# Tuning a minibinder against an Aquibium antidote protein

The target is an addiction module antidote protein from Aquibium, or possibly one domain of it. Its binding site is mostly helical, with a hydrophobic patch bordered by arginines. The binder is a 92-residue minibinder.

Target sequence: MPARAEAAASAERKTGEPGHARLLARAFADGSTGEIAHALGIIARARGMTEVARRSGLAREALYRTLSREGDPKLSTLLRVTQALDIRLDVEIGEGGKTGSGLGRIR

Starting binder: SEYVYYLDPEGDEPMHVPAYDEDGDYIEFEDRSDLKDFLLVLPEEYPYLILKDGDRAYVAYVENDELKIEEISEEEVPEYAENALILYLPAQ

Computed backbone of the complex, before any changes:
């Protein structure tokens, strides 16, 4: 077989979308602004920061600074970045932490 | 954040290593979890990451949900090349 690189190049291109979703879900469950920013930074760097900057309309320098554990991106920045990464954010409404009433339904 | 750690294929030590790709885009891997997360979000045609540290090279990949890092020779690098993103570690 030629180098393993050539064999893998012919493989079905399954997106890294499941990895993106898991990483972001973990970050949002943590609830820390820094962890969410960091997770987006990992995804953006894997996509290519130059391309993310072009698609989001944000400067590369701003993306590196904002998408770090020390960053605190504005909501508008988060939306631009997620859109540039083809990530759709969804919201689910909980029952306000009601106990007991939901357990019977979930079993 | 003030320290750069060795790339240790067999260690559990934190890995705080800045790396750059060929376009000058960079990422910091603060620990093995960061490196694993990065690999998991790459396109599937890039199951490998090559980390070049001077004249040493390493291949990183995820197997059975575990991060694996193996030192490879310069002769082995081309075998991964089309399915690997190559990152360069800065000189200390």
């Amino acid at each position: 077989m030629p180098a393993r690189a050539e064999a893998a190049a012919s493989a079905e291109r399954k997106t890294g979308e499941p990895g993106h979703a898991r990483l972001l879900a973990r970050a949002f469950a943590d609830g820390s602004t820094g962890e969410i920013a960091h997770a987006l930074g990992i995804i953006a760097r894997a996509r290519g920061m130059t391309e993310v900057a072009r698609r989001s309309g944000l400067a590369r320098e701003a993306l590196y600074r904002t998408l770090s554990r020390e960053g605190d991106p504005k909501l508008s920045t988060l939306l631009r970045v997620t859109q540039a990464l083809d990530i759709r954010l969804d919201v689910e409404i909980g029952e306000g932490g009601k106990t007991g009433s939901g357990l019977g339904r979930i079993r | 954040s003030e320290y750069v750690y060795y790339l240790d294929p067999e260690g559990d030590e934190p890995m705080h290593v800045p790396a750059y790709d060929e376009d000058g885009d960079y990422i910091e891997f603060e620990d093995r979890s960061d490196l694993k997360d990065f690999l998991l979000v790459l396109p599937e045609e890039y199951p490998y990451l090559i980390l070049k540290d001077g004249d040493r090279a390493y291949v990183a990949y995820v197997e059975n949900d575990e991060l694996k890092i193996e030192e490879i020779s310069e002769e082995e690098v081309p075998e991964y090349a089309e399915n690997a993103l190559i990152l360069y570690l800065p000189a200390q």

At the outset, the binder's first helix lays F38 and V41 against the target's L23, I42, I43 and A46. Nearby, binder residues D25, D34 and D37 form salt bridges with the target's R60, R69 and R26, respectively.

Every structure and change in binding here is computed, not measured. Each candidate adds mutations to the parent sequence, the best binder up to that point, and is compared with it.

## The edges of the site

Would P47N+V59L+L85K give us a better binder? Yes, the prediction is a better one. The binder settles into a shifted position. Its loop residue P47 only grazed the target's A8, whereas N47 hydrogen-bonds to the target's R13, something a proline side chain cannot do. Two strand positions also come into reach: L59 rests against the target's R4, and K85 brushes its R45 and A46.

Elsewhere, the binder's V41 gains contact with the target's I42, and the binder's E70 forms a salt bridge with the target's R4. No single mutation can claim the credit, and all three enter the parent sequence.

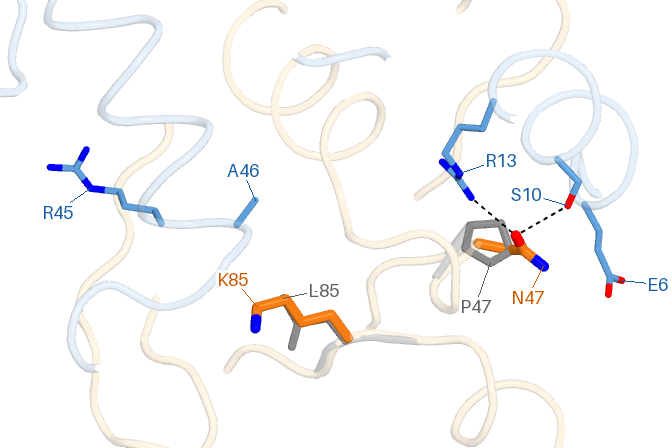
P47N and L85K near the target's R13, R45 and A46, with the old binder laid onto the new pose; old side chains are gray, new ones orange and target residues blue. The close-ups each come from a single predicted structure, whose polar contacts are dashed; the text follows the consensus of the predictions, so the two can differ.

What does N47W+E63H+K85E do to binding? It weakens predicted binding sharply, leaving no reliable model of the complex. In the parent, N47 hydrogen-bonds to the target's R13, while E63 and K85 make only glancing contacts. Bulky tryptophan may be a poor substitute for that small polar partner, though the two charge changes could also matter. The parent stays.

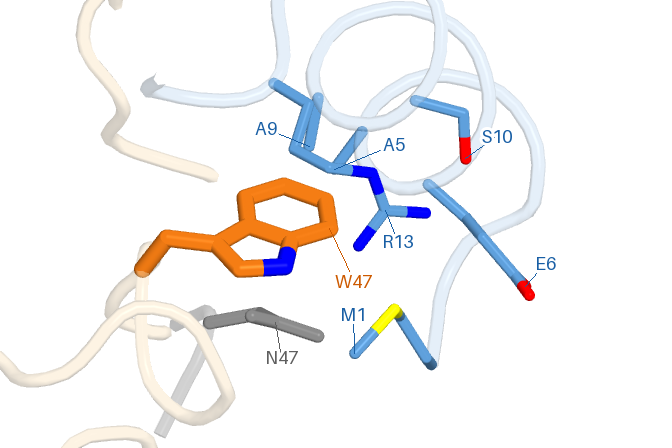
N47W with the target's A9, S10 and R13.

## The first helix and the strands

Would V41F hurt the binder's grip? Yes, it is predicted to weaken binding. V41 nestles among the target's H20, L23, I42 and I43. Phenylalanine keeps most of that and adds a backbone hydrogen bond to the target's R47, but loses I42. The salt bridges from the binder's D34 and D37 to the target's R69 and R26 also disappear. The larger ring probably keeps the helix from seating as before, so valine stays.

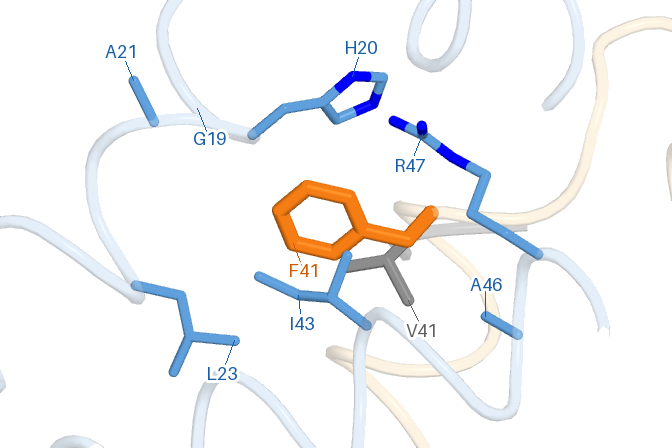
V41F with the target's H20, L23, I43 and R47.

Is L40M+L59R+Y61K a help, a hindrance or neither? A major hindrance in the prediction, which finds no convincing way to dock it. The parent's L40 skims the target's E12 and G19, while L59 and Y61 both lean on the target's R4. Putting positive charges beside that arginine plausibly causes repulsion. Methionine's own effect cannot be separated out, and the set is dropped.

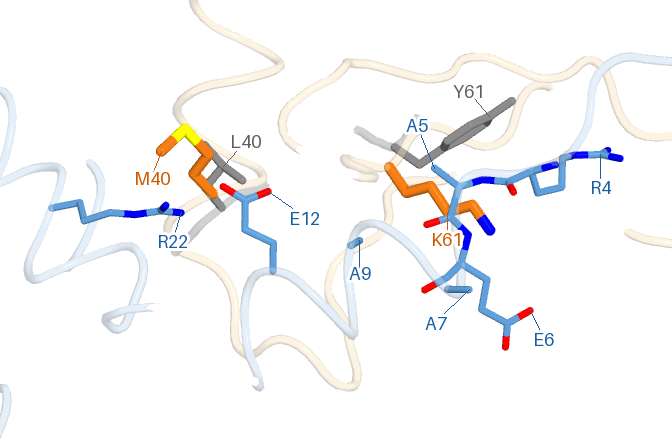
L40M and Y61K laid onto the earlier design's pose, with the target's R4, A5, E12 and R22.

## A loop and the aromatic positions

Could P90I cost the binder some grip? No, the modelled grip tightens. Neither proline nor isoleucine at this loop position near the binder's C-terminus makes steady contact with the target, so the contacts do not explain the gain. I90 joins the parent sequence.

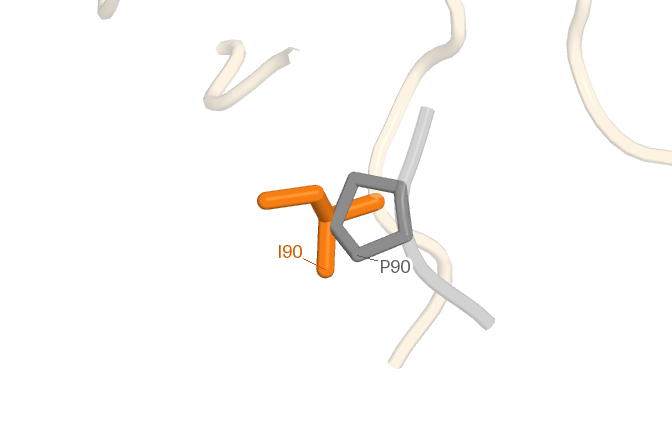
P90I, with no target residue close enough to draw.

Could F38K+Y46F+Y61F boost affinity? No, predicted binding falls steeply, and the complex becomes uncertain. F38 lies against the target's I42, R45 and A46, where lysine would bring a positive charge to a greasy surface beside an arginine. That seems the likeliest problem, since the binder's Y46 has no steady contact and Y61 now only grazes the target's R4. None of the three is kept.

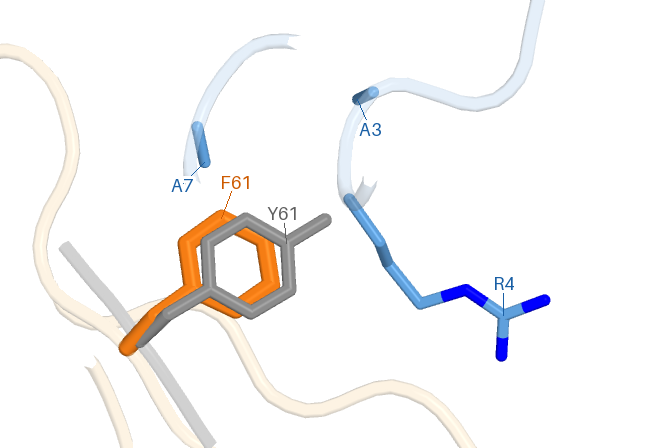
Y61F laid onto the earlier design's pose, with the target's A3, R4 and A7.

Would L39W+Y48K+Y80D make a better binder? No, it is predicted to be much worse, with no dependable placement on the target. The parent's Y48 covers the target's A8, and Y80 both rests on and hydrogen-bonds to the target's R4. Trading these rings for charged side chains probably sacrifices packing. L39 has no steady target contact, though tryptophan there might crowd the binder's own fold. The parent is unchanged.

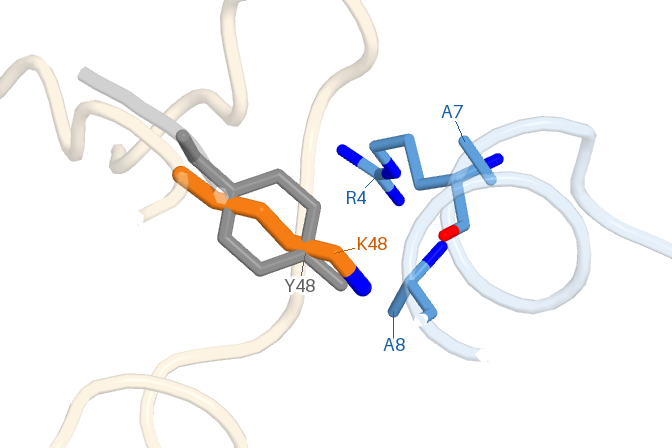
Y48K laid onto the earlier design's pose, with the target's R4, A7 and A8.

## The polar contacts

What does D25R+L40N+Y61H do to binding? It greatly weakens it in the model, which cannot settle on a complex. The binder's D25 nestles against the target's M49 and T50, hydrogen-bonds to their backbone and to T50's side chain, and pairs with R60. Arginine would turn that attraction to R60 into repulsion. L40 and Y61 touch the target only lightly, so D25R is the leading suspect in this rejected set.

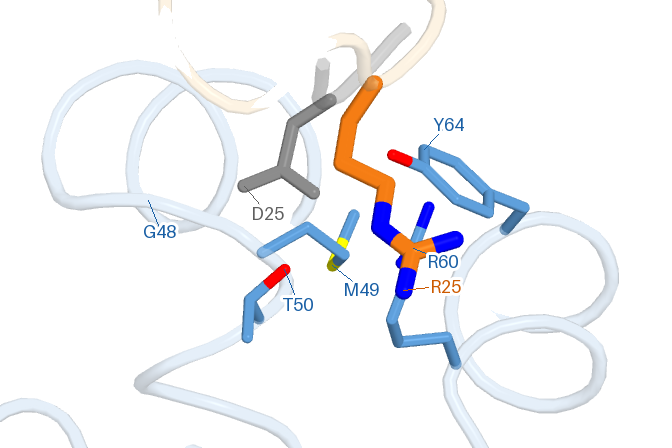
D25R laid onto the earlier design's pose, with the target's M49, T50 and R60.

Would Y46M+E63Q+E76I hurt the grip? Yes, binding is expected to weaken. The binder shifts, and two previously idle positions find partners: M46 makes a backbone hydrogen bond to the target's K14, and Q63 bonds to the backbone of its S10. The backbone at binder positions 39, 42 and 43 also engages K14.

However, isoleucine cannot keep E76's salt bridge to the target's R4. The binder's E70 and Y80 lose their polar links to R4 too, and its Y26 no longer rests on the target's Y64. The new hydrogen bonds apparently do not repay those losses, and the parent stands.

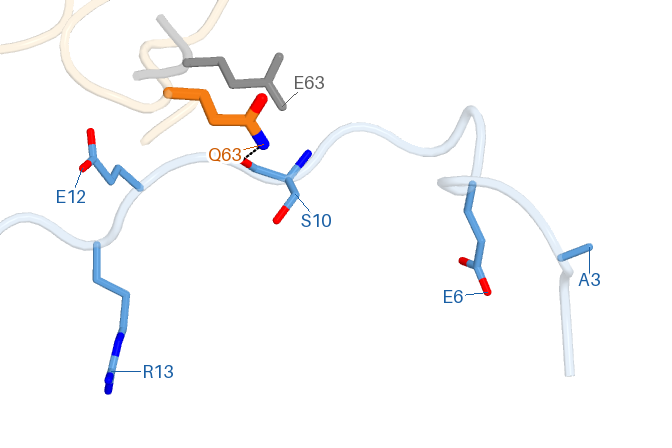
E63Q with the target's E6, S10 and R13.

Is D25I+I27V+D34N a help, a hindrance or neither? A severe hindrance by prediction, with no trustworthy bound arrangement. Isoleucine cannot reproduce D25's side-chain bonds to the target's T50 and R60. Valine shortens I27, which lies against the target's R45. Asparagine might preserve D34's hydrogen bond to the target's H38, but lacks the charge to pair with R69. Any of these could contribute, and none is adopted.

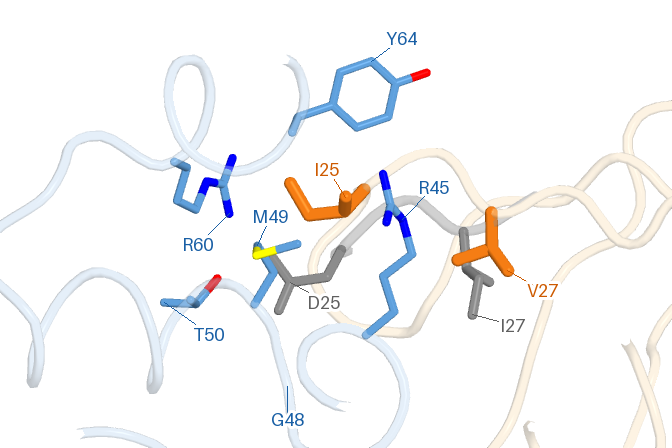
D25I and I27V with the target's R45, M49, T50 and R60.

Could D25E+L39Y+E63D cost some grip? Yes, the predicted grip loosens greatly, and no clear docking emerges. The parent's L39 and E63 have no steady target contacts. Glutamate keeps D25's charge but adds a carbon, which may misalign the bonds around the target's M49, T50 and R60. Tyrosine at binder position 39 could instead be disturbing the fold. We keep the parent.

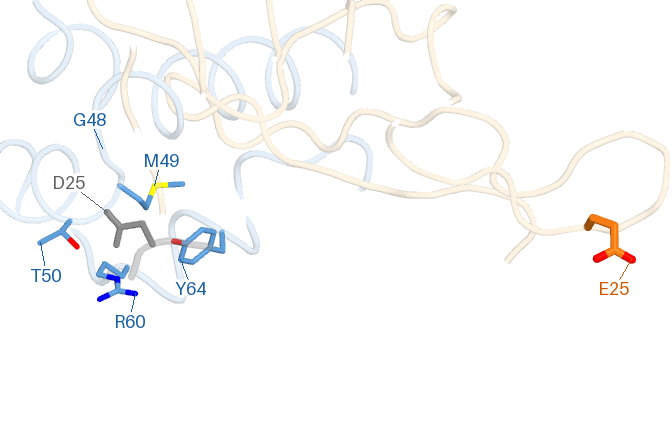
D25E laid onto the earlier design's pose, with the target's M49, T50 and R60.

## The fourth strand and the helix face

Could V62A boost affinity? No, predicted binding stays about level. Neither valine nor alanine at this strand position touches the target steadily, so trimming it removes nothing obvious from the interface. The parent retains valine.

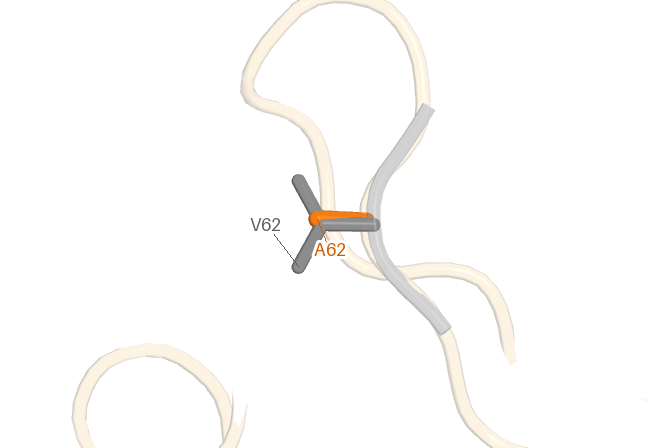
V62A, with no target residue near enough to show.

Would D34L+Y61S+E70F give us a better binder? No, the model makes it far worse and cannot place it with confidence. Leucine gives up D34's bonds to the target's H38 and R69. Phenylalanine removes E70's salt bridge to the target's R4, and serine removes the ring of Y61, which grazes that same arginine. Losing acids from an arginine-rich site is a plausible cause. These mutations are left behind.

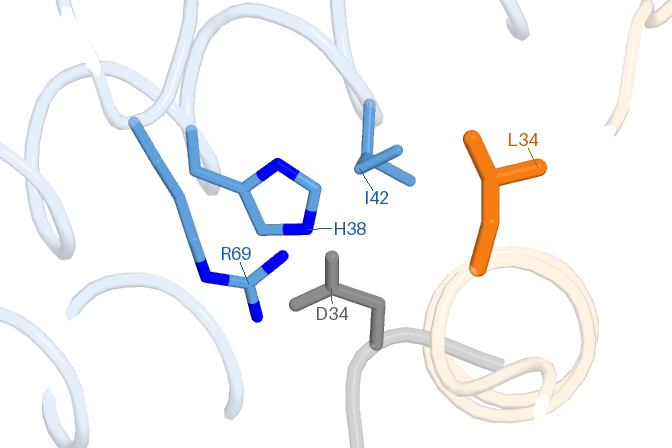
D34L with the target's H38, I42 and R69.

What does D34E+L40M+V62L do to binding? It strengthens predicted binding. The longer E34 keeps the hydrogen bond to the target's H38, adds packing against I42, and switches its salt bridge from R69 to R45. Where L40 only skimmed the surface, flexible M40 lies against the target's G19, R22 and L23. L62 newly brushes the target's A8 and E12.

The binder's P43 and K85 also settle against the target's A46, although Y26's packing with the target's Y64 and Y80's hydrogen bond to its R4 are lost. Fuller coverage of the hydrophobic patch may explain the gain, and all three mutations enter the parent sequence. L40M also appeared with L59R+Y61K, a reminder that a poor combination need not condemn each member.

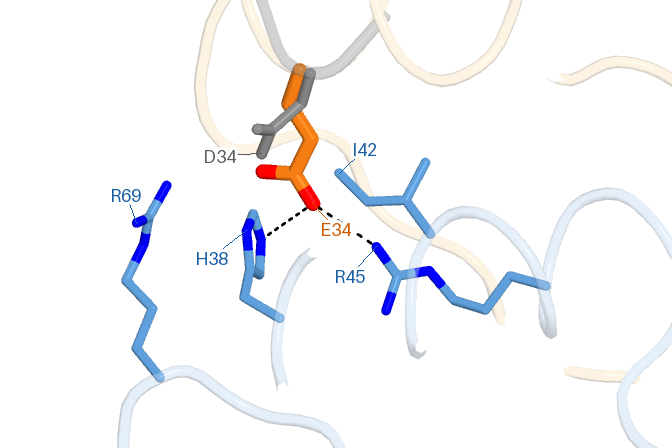
D34E with the target's H38, I42, R45 and R69.

## Around the hydrophobic patch

Would D25L+F38Y+K85E hurt the grip? Yes, predicted binding weakens drastically, with no credible complex. Leucine removes D25's polar links to the target's T50 and R60. Tyrosine adds a hydroxyl to F38, which sits against the target's I42, R45 and A46, and glutamate reverses the charge of K85 beside that same A46. The blame cannot be divided, and the parent stays.

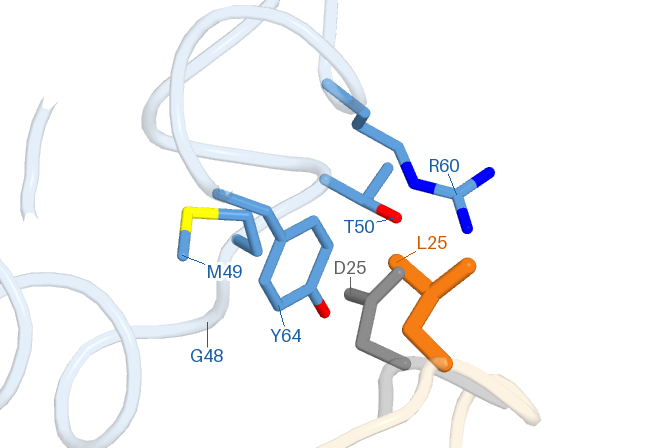
D25L laid onto the earlier design's pose, with the target's M49, T50 and R60.

Is Y46K+Y48V+P78E a help, a hindrance or neither? Neither, really, according to the prediction. Binder positions 46 and 78 have no steady target contact before or after, while V48 sits more firmly on the target's A5 than tyrosine did. The binder's V41, L42 and N47 gain contacts with the target's R47, A46 and A5, respectively, but its E34 and P43 stop packing against the target's I42 and A46. These exchanges seem to cancel, so the parent is kept.

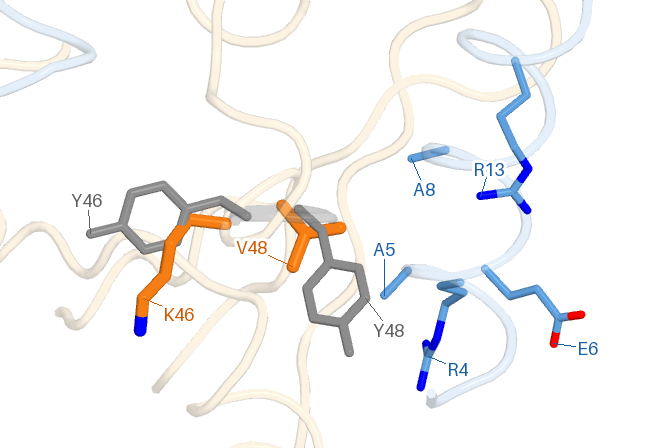
Y48V and Y46K with the target's A5, A8 and R13.

Could D37H+F38Y+M40I cost some grip? Yes, a great deal in the model, which yields no reliable complex. D37 lies against the target's L23 and I42 and pairs with its R26, a salt bridge histidine cannot supply. Tyrosine again adds a polar group at F38, and branched isoleucine may not follow M40's path along the target's G19, R22 and L23. None is carried forward.

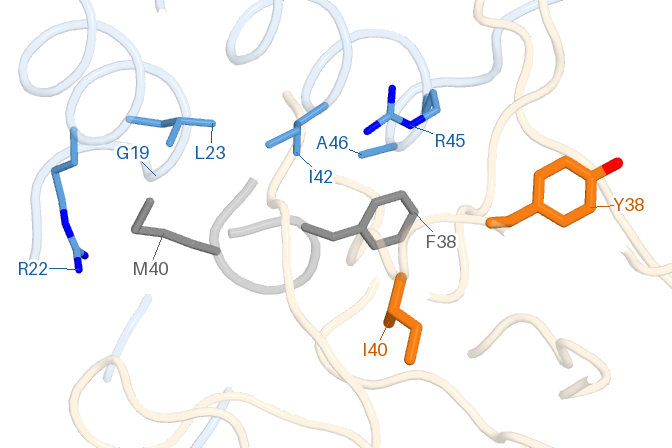
M40I and F38Y laid onto the earlier design's pose, with the target's G19, R22, L23, I42, R45 and A46.

## What this target wants

The best design carries D34E+L40M+P47N+V59L+V62L+L85K+P90I. It is predicted to bind far better than the starting binder, and its interface is modelled with confidence.

Final binder: SEYVYYLDPEGDEPMHVPAYDEDGDYIEFEDRSELKDFLMVLPEEYNYLILKDGDRAYLAYLENDELKIEEISEEEVPEYAENAKILYLIAQ

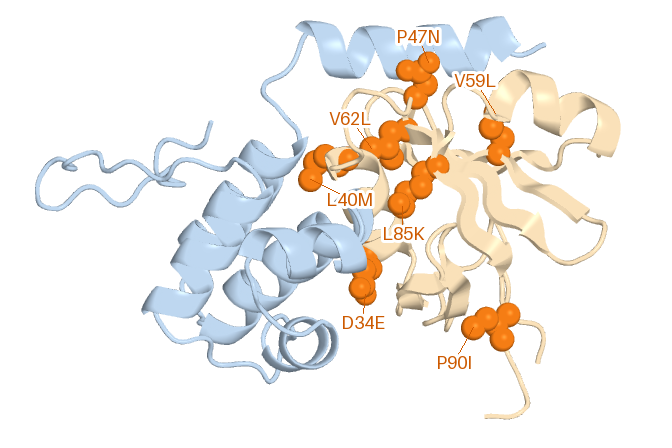
The final complex, with the target pale blue, the binder pale orange and side chains that differ from the start as orange spheres.

The predictions favor a closely fitted hydrophobic helix face over the target's L23, I42, I43 and A46. The binder supplies phenylalanine at 38, flexible methionine at 40 and compact valine at 41, with P43 and K85 at the edge. The clearest warning concerns size at binder position 41, where phenylalanine alone lowers predicted binding.

Around that face, the predictions favor acids matched to the target's arginines: binder D25 with R60, E34 with R45, D37 with R26 and E70 with R4. Aspartate looks especially well suited to position 25, where it also hydrogen-bonds to the target's T50.

They argue against removing those acids, adding polarity at binder position 38, or placing positive charges beside the target's R4. Every candidate that replaces the binder's D25, F38 or Y61 fares much worse, but each carries other mutations too, so keeping those residues is a precaution rather than a proven requirement.